The starting design was an antibody Fv modelled against lipoate–protein ligase from a Desulfurococcaceae archaeon. It sat across a target loop and the helices on either side.

Target sequence: MSEALIICDEKKRVGGKIVKVCVKLRDDLVERVMISGDFFVDPAEKFEELLQELSCMRIRKDEVVTVVAELLKKKELEFSGVTTEDILEVLNKILQ

Starting design: VH: QVQLQQSGAELVKPGASVKLSCKASGYTSTFYFYYWVKQRPGQGLEWIGEISNDDTITNFNEKFKSKATLTVDKSSSTAYMQLSSLTSEDSAVYYCTRNYPIFYWGQGTLVTVSA VL: DIQMTQSPASLSVSVGETVTITCRASENVEVGVAWYQQKQGKSPQLLVYAASILADGVPSRFSGSGSGTQYSLKINSLQSEDFGSYYCQHFNFDTSTFGGGTKLEIK

Co-folded model of the target and the binder:
């Protein structure tokens, strides 16, 4: 196995809310996507399930934004303080 | 809908080789792994190994590294496993699956090694 | 490489009872643990993944739990269709291992 890299970036909203995204990348494969920050999400249980699913996948980096977008939509999450577009923007920035 | 269609049962002699096939359909992603899993009669499941659909990544359970050869034909979405130097210990059902978590299992291929 | 020690190897129980099956990993599982049910003569079917996430269509009487080296599958109020074999599986990106299995039989 080659070495893995962890790449993170964040976005700060006007008014102080932050979303941080980290990606664990091995070669061209994303092994983990982590999403954190001081925002709120409902239902929190579904967000935890999403994070677990994102920890168990091997995804080509050029497909990751699409896959995460579909998972976010499928979980029917409501964010407060940040948006799903903010999360995807940070993720795309990490992988470009 | 994802489907994994495996080749039919094989009856083979000791010392021979056999090549099993697994055709994938219904995947929406362009990158995925085939798993191969062995189950002897009345026994548990054993992970043999994996191969990516573009043949760039292959990993084996060390126990099977000299027994099994994994290949893929990307254009037909078909994975193959060749089992060499067959003995009675190789008589089993062999499953082709998607990668973890295993939402989809092939129907299994029975291999019988008999003199 | 992580080994999964599954117990018990077999269990004879009655409909309506609650059953717990365990898997112990030889080291911390960092990525994933899944549970499968296999009926005689059939391919296995996924019950639980990521230790605790129930697969679509699986009855709520099934639940998974655990972290680190200890993982469990619980079946509440066992039904006649629940008899069969159960397997845990660990996943670590380049390797995977199944537990030895648990045969669940009607008493």
């Amino acid at each position: 196995m080659s070495e893995a890299l962890i790449i993170c970036d964040e976005k700060k909203r006007v008014g102080g809310k932050i979303v941080k995204v980290c990606v664990k990348l091995r070669d061209d494969l994303v092994e983990r996507v982590m999403i954190s920050g001081d925002f709120f999400v409902d239902p929190a249980e579904k967000f935890e399930e999403l994070l677990q699913e994102l920890s168990c996948m091997r995804i080509r980096k050029d497909e990751v934004v699409t896959v995460v977008a579909e998972l976010l939509k499928k979980k029917e999450l409501e964010f407060s303080g940040v948006t799903t577009e903010d999360i995807l923007e940070v993720l795309n920035k990490i992988l470009q | 809908q994802v489907q994994l269609q495996q080749s039919g049962a094989e009856l083979v002699k000791p010392g021979a080789s056999v090549k099993l096939s697994c055709k994938a359909s219904g995947y929406t992603s362009t990158f995925y792994f085939y798993y191969w899993v062995k189950q002897r009669p009345g026994q548990g499941l054993e992970w043999i190994g994996e191969i990516s659909n573009d043949d760039t990544i292959t990993n084996f359970n060390e126990k099977f590294k000299s027994k099994a050869t994994l290949t893929v034909d990307k254009s037909s979405s078909t994975a193959y496993m060749q089992l060499s130097s067959l003995t009675s210990e190789d008589s089993a059902v062999y499953y082709c699956t998607r990668n973890y978590p295993i939402f989809y299992w092939g129907q299994g291929t029975l291999v019988t090694v008999s003199a | 490489d992580i080994q999964m020690t599954q117990s018990p190897a077999s269990l004879s129980v009655s409909v309506g009872e609650t059953v717990t099956i365990t898997c112990r990993a030889s080291e911390n599982v960092e990525v994933g643990v899944a549970w499968y049910q296999q009926k005689q003569g059939k391919s296995p079917q996924l019950l639980v993944y990521a230790a605790s996430i129930l697969a679509d269509g699986v009855p709520s009487r099934f639940s998974g739990s655990g972290s680190g080296t200890q993982y469990s599958l619980k079946i509440n109020s066992l039904q006649s269709e629940d008899f069969g074999s159960y397997y845990c599986q660990h996943f670590n990106f380049d390797t995977s291992t199944f537990g030895g299995g648990t045969k669940l039989e009607i008493k």

Numbering runs sequentially along each chain, and binder residues are marked VH or VL. At the center, target Arg58 formed a salt bridge with VH Glu50 and lay against VH Phe33 and VL Phe93. Nearby, target Arg60 paired with VH Asp54, while VL reached toward the helix bearing target Glu49 and Glu53. All structures here were modelled, and every effect on binding is a prediction drawn from them.

## Mutant 1: VH 100, VL 31 and VL 93

The first mutant combined VH tyrosine 100 to phenylalanine, VL valine 31 to lysine and VL phenylalanine 93 to tyrosine. The first two positions had rested on target Cys56. VL Phe93 had touched target Glu31 and Arg58, with a backbone hydrogen bond to the latter. The predicted outcome was a large loss of binding. No reliable pose emerged, and no single substitution could be blamed.

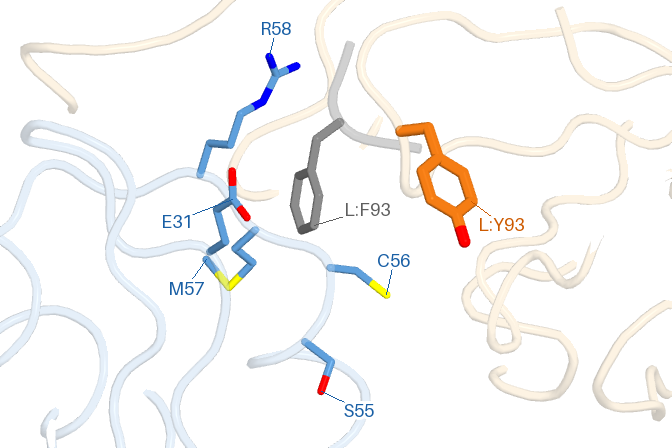
VL phenylalanine 93 to tyrosine, laid onto the earlier pose, with the old side chain gray, the new one orange, and target residues including Glu31 and Arg58 blue. Throughout, dashed lines are the polar contacts of just the one model drawn; the text counts only contacts that most of the models share.

## Mutant 2: VH 30, VH 57 and VL 49

Next came VH threonine 30 to leucine, VH isoleucine 57 to valine and VL tyrosine 49 to lysine. The threonine had hydrogen-bonded to target Glu63, the isoleucine had grazed target Leu29, and the tyrosine had lain against target Glu53. This form was predicted to grip far less tightly and had no dependable pose. Losing the threonine hydroxyl or the tyrosine ring could have contributed.

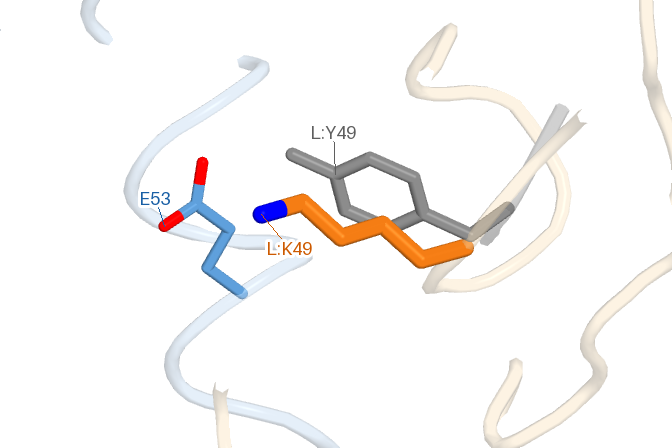
VL tyrosine 49 to lysine, beside target Glu53.

## Mutant 3: VL 53

VL isoleucine 53 to lysine replaced a side chain resting on target Glu49. The binder was expected to bind less tightly. Lysine might seem a natural partner for glutamate, but no trustworthy pose appeared, leaving the loss unexplained.

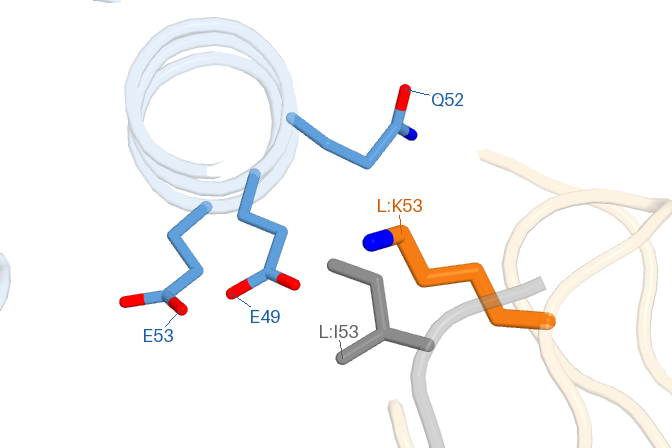
VL isoleucine 53 to lysine, near target Glu49, Gln52 and Glu53.

## Mutant 4: VL 93

VL phenylalanine 93 to valine removed the ring touching target Glu31 and Arg58. The variant was predicted to bind about equally well. In a shifted pose, valine met target Met1, Arg26 and Glu31 and kept the backbone bond to Arg58. VH Tyr100 gained contacts with target Glu53 and Met57, and VL Ala50 with target Gln52, perhaps compensating for the ring. The starting sequence remained the working design.

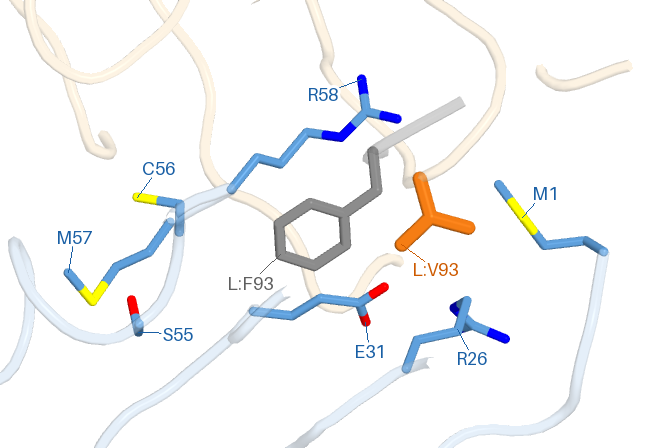
VL phenylalanine 93 to valine, with target Met1, Arg26, Glu31 and Arg58.

## Mutant 5: VH 31

VH phenylalanine 31 to aspartate altered a residue packed against target Leu29 and Arg60. Relative to the working design, predicted binding deteriorated. The aspartate found no lasting partner. The binder shifted and VH Tyr32 took over both contacts, but apparently could not make up for the lost hydrophobic cover.

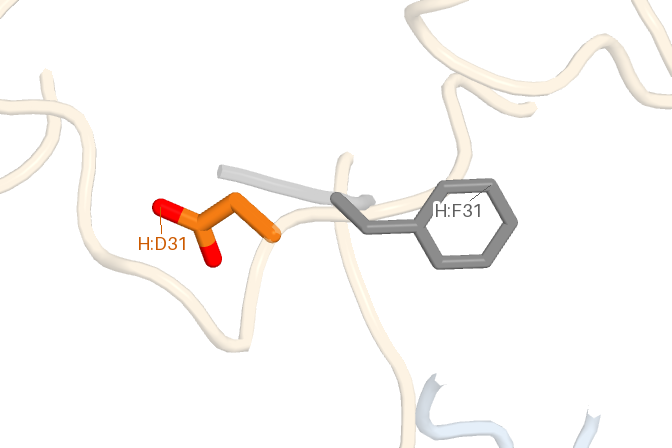
VH phenylalanine 31 to aspartate, with the old binder laid onto the new pose and no target residue near enough to draw.

## Mutant 6: VH 99, VH 100 and VL 53

This mutant joined VH asparagine 99 to aspartate, VH tyrosine 100 to phenylalanine and VL isoleucine 53 to arginine. The old residues had, respectively, brushed target Arg58 and packed on target Cys56 and Glu49. The computed outcome was no real change in binding.

The pose moved, and salt bridges linked VH Asp99 to target Arg58 and VL Glu30 to target Lys24. VL Arg53 still lay on target Glu49, while VH Phe100 only grazed target Cys56. Gains and losses may have cancelled, and the substitutions were not kept.

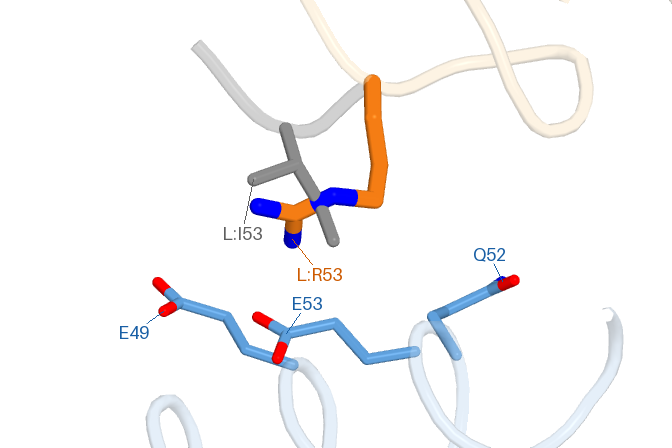
VL isoleucine 53 to arginine, near target Glu49, Gln52 and Glu53.

## Mutant 7: VH 50, VL 53 and VL 93

VH glutamate 50 to isoleucine came with VL isoleucine 53 to serine and VL phenylalanine 93 to asparagine. The glutamate and phenylalanine had both held target Arg58, and the isoleucine had touched target Glu49. This form was modelled as gripping far less tightly, with no credible pose. Stripping the arginine of its counter-charge and a neighboring ring was a plausible cause, though neither change was isolated.

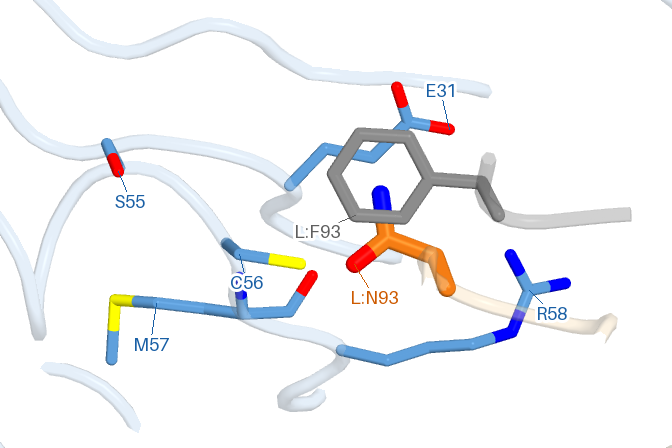
VL phenylalanine 93 to asparagine, with target Glu31 and Arg58.

## Mutant 8: VL 93

VL phenylalanine 93 to leucine put a branched side chain where the ring had met target Glu31 and Arg58. The binder was expected to bind about as tightly. Leucine only skimmed target Arg58, but a shift brought VH Ile57 onto target Leu29 and VL Phe91 onto target Cys56. As with valine, repositioning seemed to offset the change, and the working design stood.

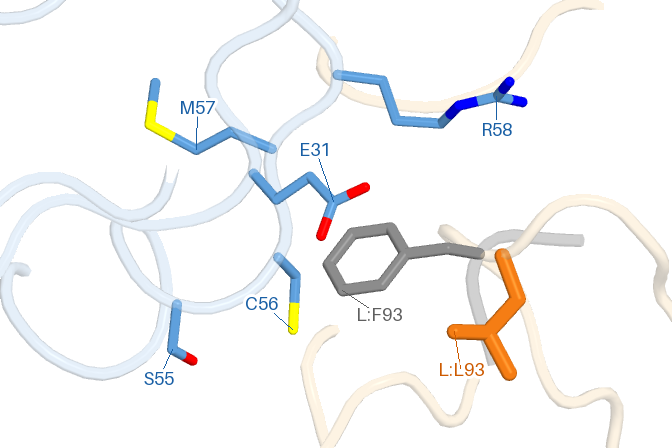
VL phenylalanine 93 to leucine, with target Glu31 and Arg58.

## Mutant 9: VL 94

VL aspartate 94 to asparagine neutralized a residue lying against target Met1. The variant was predicted to bind better and became the working design.

Asparagine itself hardly reached target Met1. However, the pose shifted, giving VL Ala50 a backbone hydrogen bond to target Gln52 and setting VL Phe93 against target Arg26. Removing a charge that had no salt-bridge partner may have let the binder settle more comfortably.

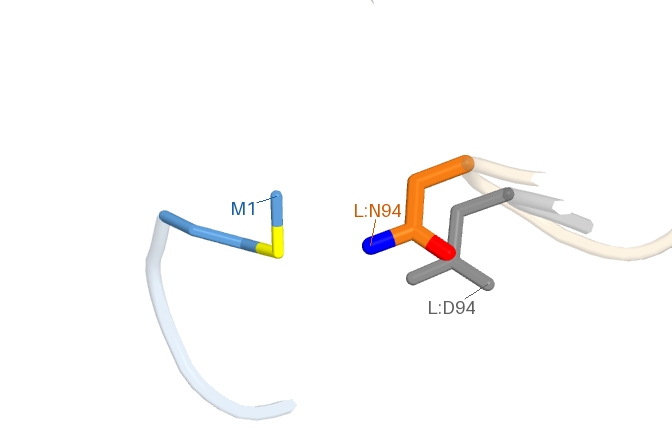
VL aspartate 94 to asparagine, beside target Met1.

## Mutant 10: VH 100

VH tyrosine 100 to isoleucine changed a residue that now hydrogen-bonded to the target Glu53 backbone and covered target Cys56 and Met57. Predicted binding fell below that of the working design. Isoleucine touched target Met57 and Arg58 but lost the other contacts, and the bond from VL Ala50 to target Gln52 also disappeared. It probably lacked the reach of an aromatic ring.

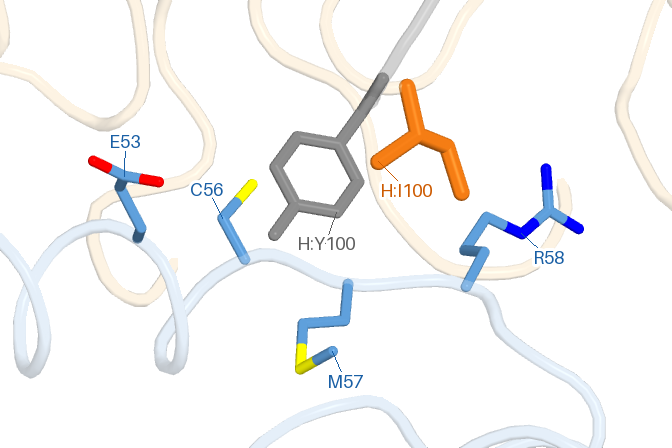
VH tyrosine 100 to isoleucine, with target Glu53, Cys56, Met57 and Arg58.

## Mutant 11: VL 93

VL phenylalanine 93 to tyrosine added a hydroxyl to a ring now touching target Met1 and Arg26, at a position still backbone-bonded to target Arg58. The predicted result was essentially unchanged binding. Tyrosine gave up Met1, kept the rest and made no new hydrogen bond, so the hydroxyl seemed to offer little. It was not adopted.

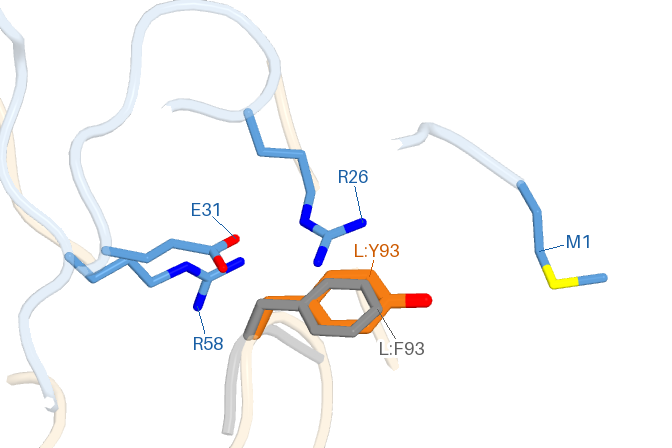
VL phenylalanine 93 to tyrosine, with target Met1, Arg26, Glu31 and Arg58.

## Mutant 12: VL 49

VL tyrosine 49 to valine altered a framework residue that both packed against and hydrogen-bonded to target Glu53. This form was predicted to grip much less tightly, and no convincing pose remained. Valine, short and without a hydroxyl, presumably could do neither job. Lysine here had also been part of the heavy loss in mutant 2.

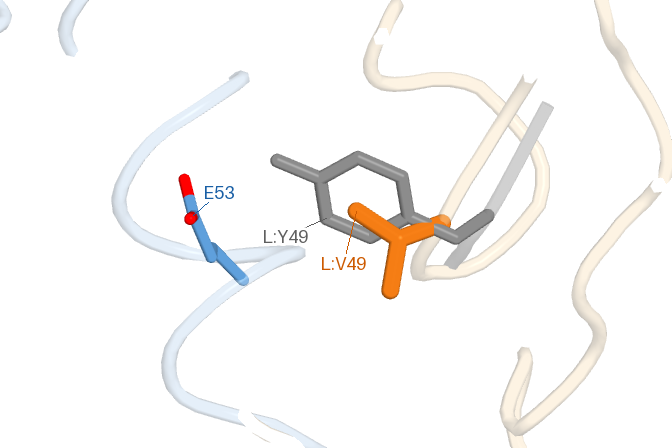
VL tyrosine 49 to valine, beside target Glu53.

## Mutant 13: VH 100

VH tyrosine 100 to arginine replaced the ring spanning target Glu53, Cys56 and Met57. The binder was expected to bind far less tightly and could not be placed reliably. A flexible, charged side chain probably suited this sulfur-rich patch poorly, particularly with target Arg58 close by.

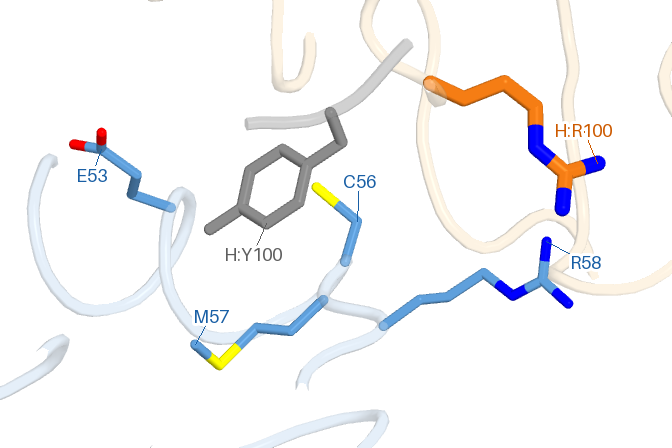
VH tyrosine 100 to arginine, laid onto the earlier pose near target Glu53, Cys56, Met57 and Arg58.

## Mutant 14: VH 29

VH serine 29 to leucine enlarged a residue that had no consistent contact with the target. The variant bound better in the prediction and became the working design. Leucine lightly touched target Ile59, Glu63 and Val67, and VH Tyr100 gained packing against target Ile59. The larger side chain likely extended the interface over a partly hydrophobic patch that serine had left uncovered.

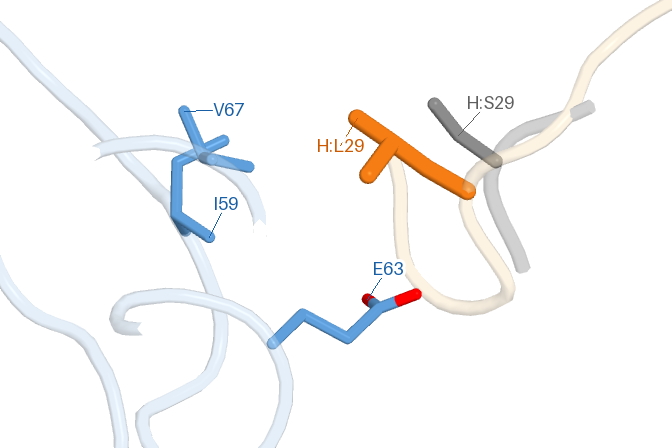
VH serine 29 to leucine, with target Ile59, Glu63 and Val67.

## Mutant 15: VH 99, VL 31 and VL 93

VH asparagine 99 to tyrosine was combined with VL valine 31 to lysine and VL phenylalanine 93 to tyrosine. The asparagine had brushed target Arg58, and the valine target Gln52, Ser55 and Cys56. The phenylalanine retained its contacts with target Met1, Arg26 and Arg58. Against the working design, computed binding deteriorated sharply, with no reliable pose. The same lysine had appeared in mutant 1, making it a suspect, though it was never tested alone.

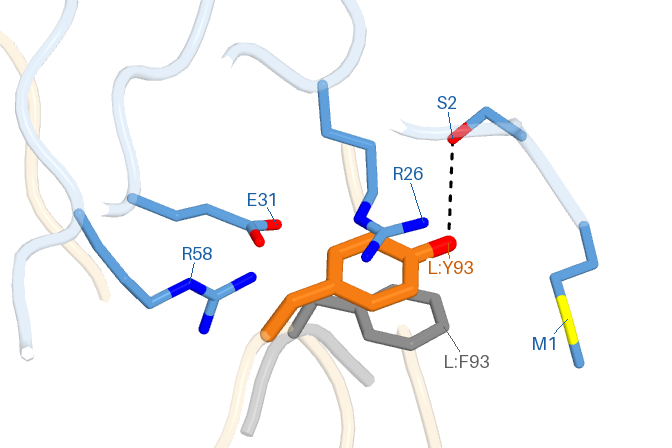
VL phenylalanine 93 to tyrosine, near target Met1, Arg26, Glu31 and Arg58.

## Mutant 16: VL 93

VL phenylalanine 93 to tyrosine was then tried alone with VH Leu29 present, again changing the residue facing target Met1, Arg26 and Arg58. The modelled outcome was no real change in binding. Tyrosine preserved all those contacts, suggesting the two rings were interchangeable here. The working design kept phenylalanine.

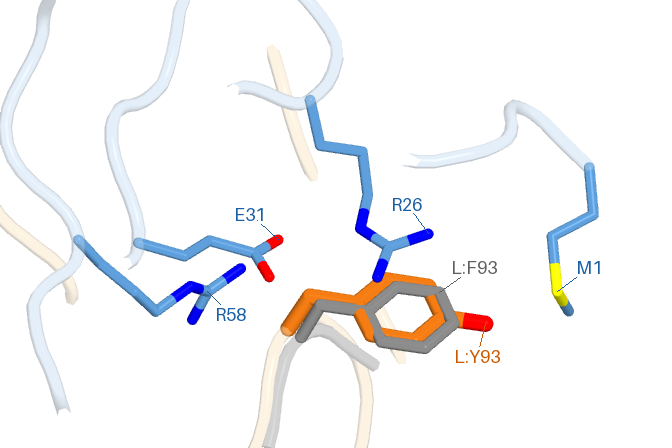
VL phenylalanine 93 to tyrosine, with target Met1, Arg26, Glu31 and Arg58.

## Mutant 17: VH 99, VL 53 and VL 93

This mutant brought together VH asparagine 99 to tyrosine, VL isoleucine 53 to leucine and VL phenylalanine 93 to tyrosine. The asparagine had grazed target Arg58, the isoleucine had lain on target Gln52 and Glu53, and the phenylalanine had met target Met1, Arg26 and Arg58. This form was predicted to grip more tightly, and all three substitutions entered the working design.

VH Tyr99 packed against target Arg58, which also gained a hydrogen bond from VH Tyr35. VL Leu53 added target Glu49 to its contacts. VL Tyr93 kept target Arg26 and Arg58, although both it and VL Asn94 left target Met1. Since tyrosine at VL 93 had been neutral alone, the gain probably involved enclosing the arginine, covering more helix, or both. Having both new tyrosines here also deepened suspicion of the lysine in mutant 15.

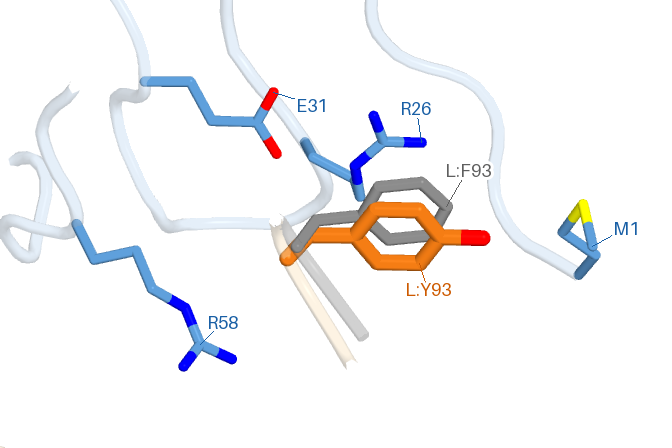
VL phenylalanine 93 to tyrosine, beside target Met1, Arg26, Glu31 and Arg58.

## Mutant 18: VL 93

VL tyrosine 93 to tryptophan enlarged the residue lying on target Arg26 and backbone-bonded to target Arg58. The binder was expected to bind much less tightly. Tryptophan kept both contacts and added target Glu31, while VL Val31 gained target Cys56. These contacts did not explain the loss, though the bulkier ring may have fitted awkwardly.

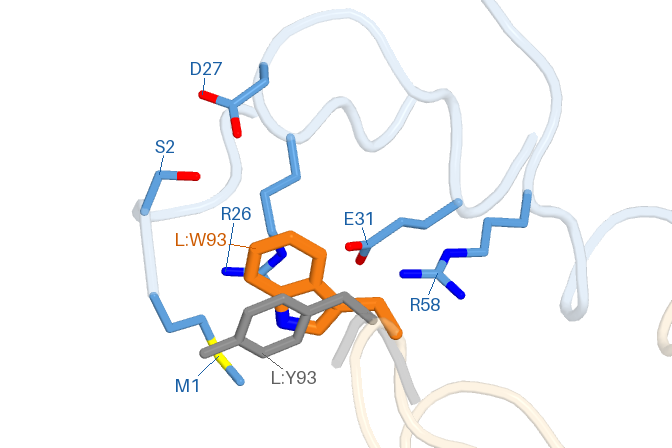
VL tyrosine 93 to tryptophan, near target Met1, Arg26, Glu31 and Arg58.

## What the target favored

The best design was mutant 17, carrying VH Leu29 and Tyr99 with VL Leu53, Tyr93 and Asn94. It was predicted to bind far better than the start, with moderate confidence in the modelled interface.

Final design: VH: QVQLQQSGAELVKPGASVKLSCKASGYTLTFYFYYWVKQRPGQGLEWIGEISNDDTITNFNEKFKSKATLTVDKSSSTAYMQLSSLTSEDSAVYYCTRYYPIFYWGQGTLVTVSA VL: DIQMTQSPASLSVSVGETVTITCRASENVEVGVAWYQQKQGKSPQLLVYAASLLADGVPSRFSGSGSGTQYSLKINSLQSEDFGSYYCQHFNYNTSTFGGGTKLEIK

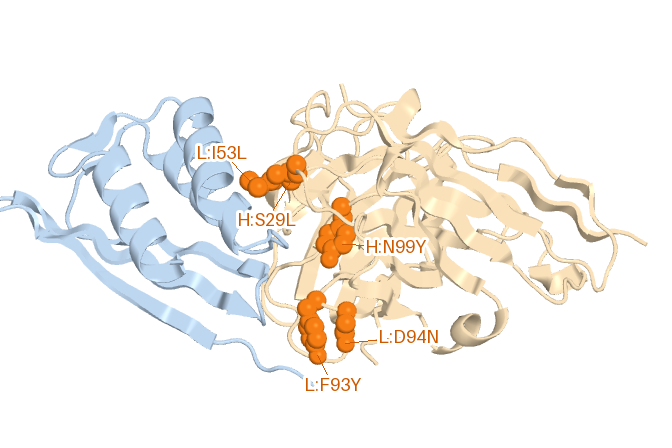
The final complex, with the target pale blue, the binder pale orange and side chains that differ from the start as orange spheres.

The predictions favored surrounding target Arg58 with an acid, VH Glu50, and aromatic residues at VH 33, 35 and 99. Target Arg60 was served by VH Asp54 and the ring of VH Phe31, and target Lys24 by VL Glu30. VH Thr30 supplied hydrogen bonds to target Glu63, with a hydrophobic leucine preferred beside it at VH 29.

Around target Glu53, the models favored tyrosines at VL 49 and VH 100, each offering packing and a hydrogen bond, with leucine at VL 53 along the helix. VL 94 did better as a neutral amide. VL 93 accepted valine, leucine, phenylalanine or tyrosine.

The predictions argued against tryptophan at VL 93, aspartate at VH 31, and short aliphatic replacements for the tyrosines at VL 49 and VH 100. They also discouraged arginine at VH 100 and lysine at VL 53, and probably at VL 31. Even beside the target's glutamates, added positive charge brought no predicted advantage.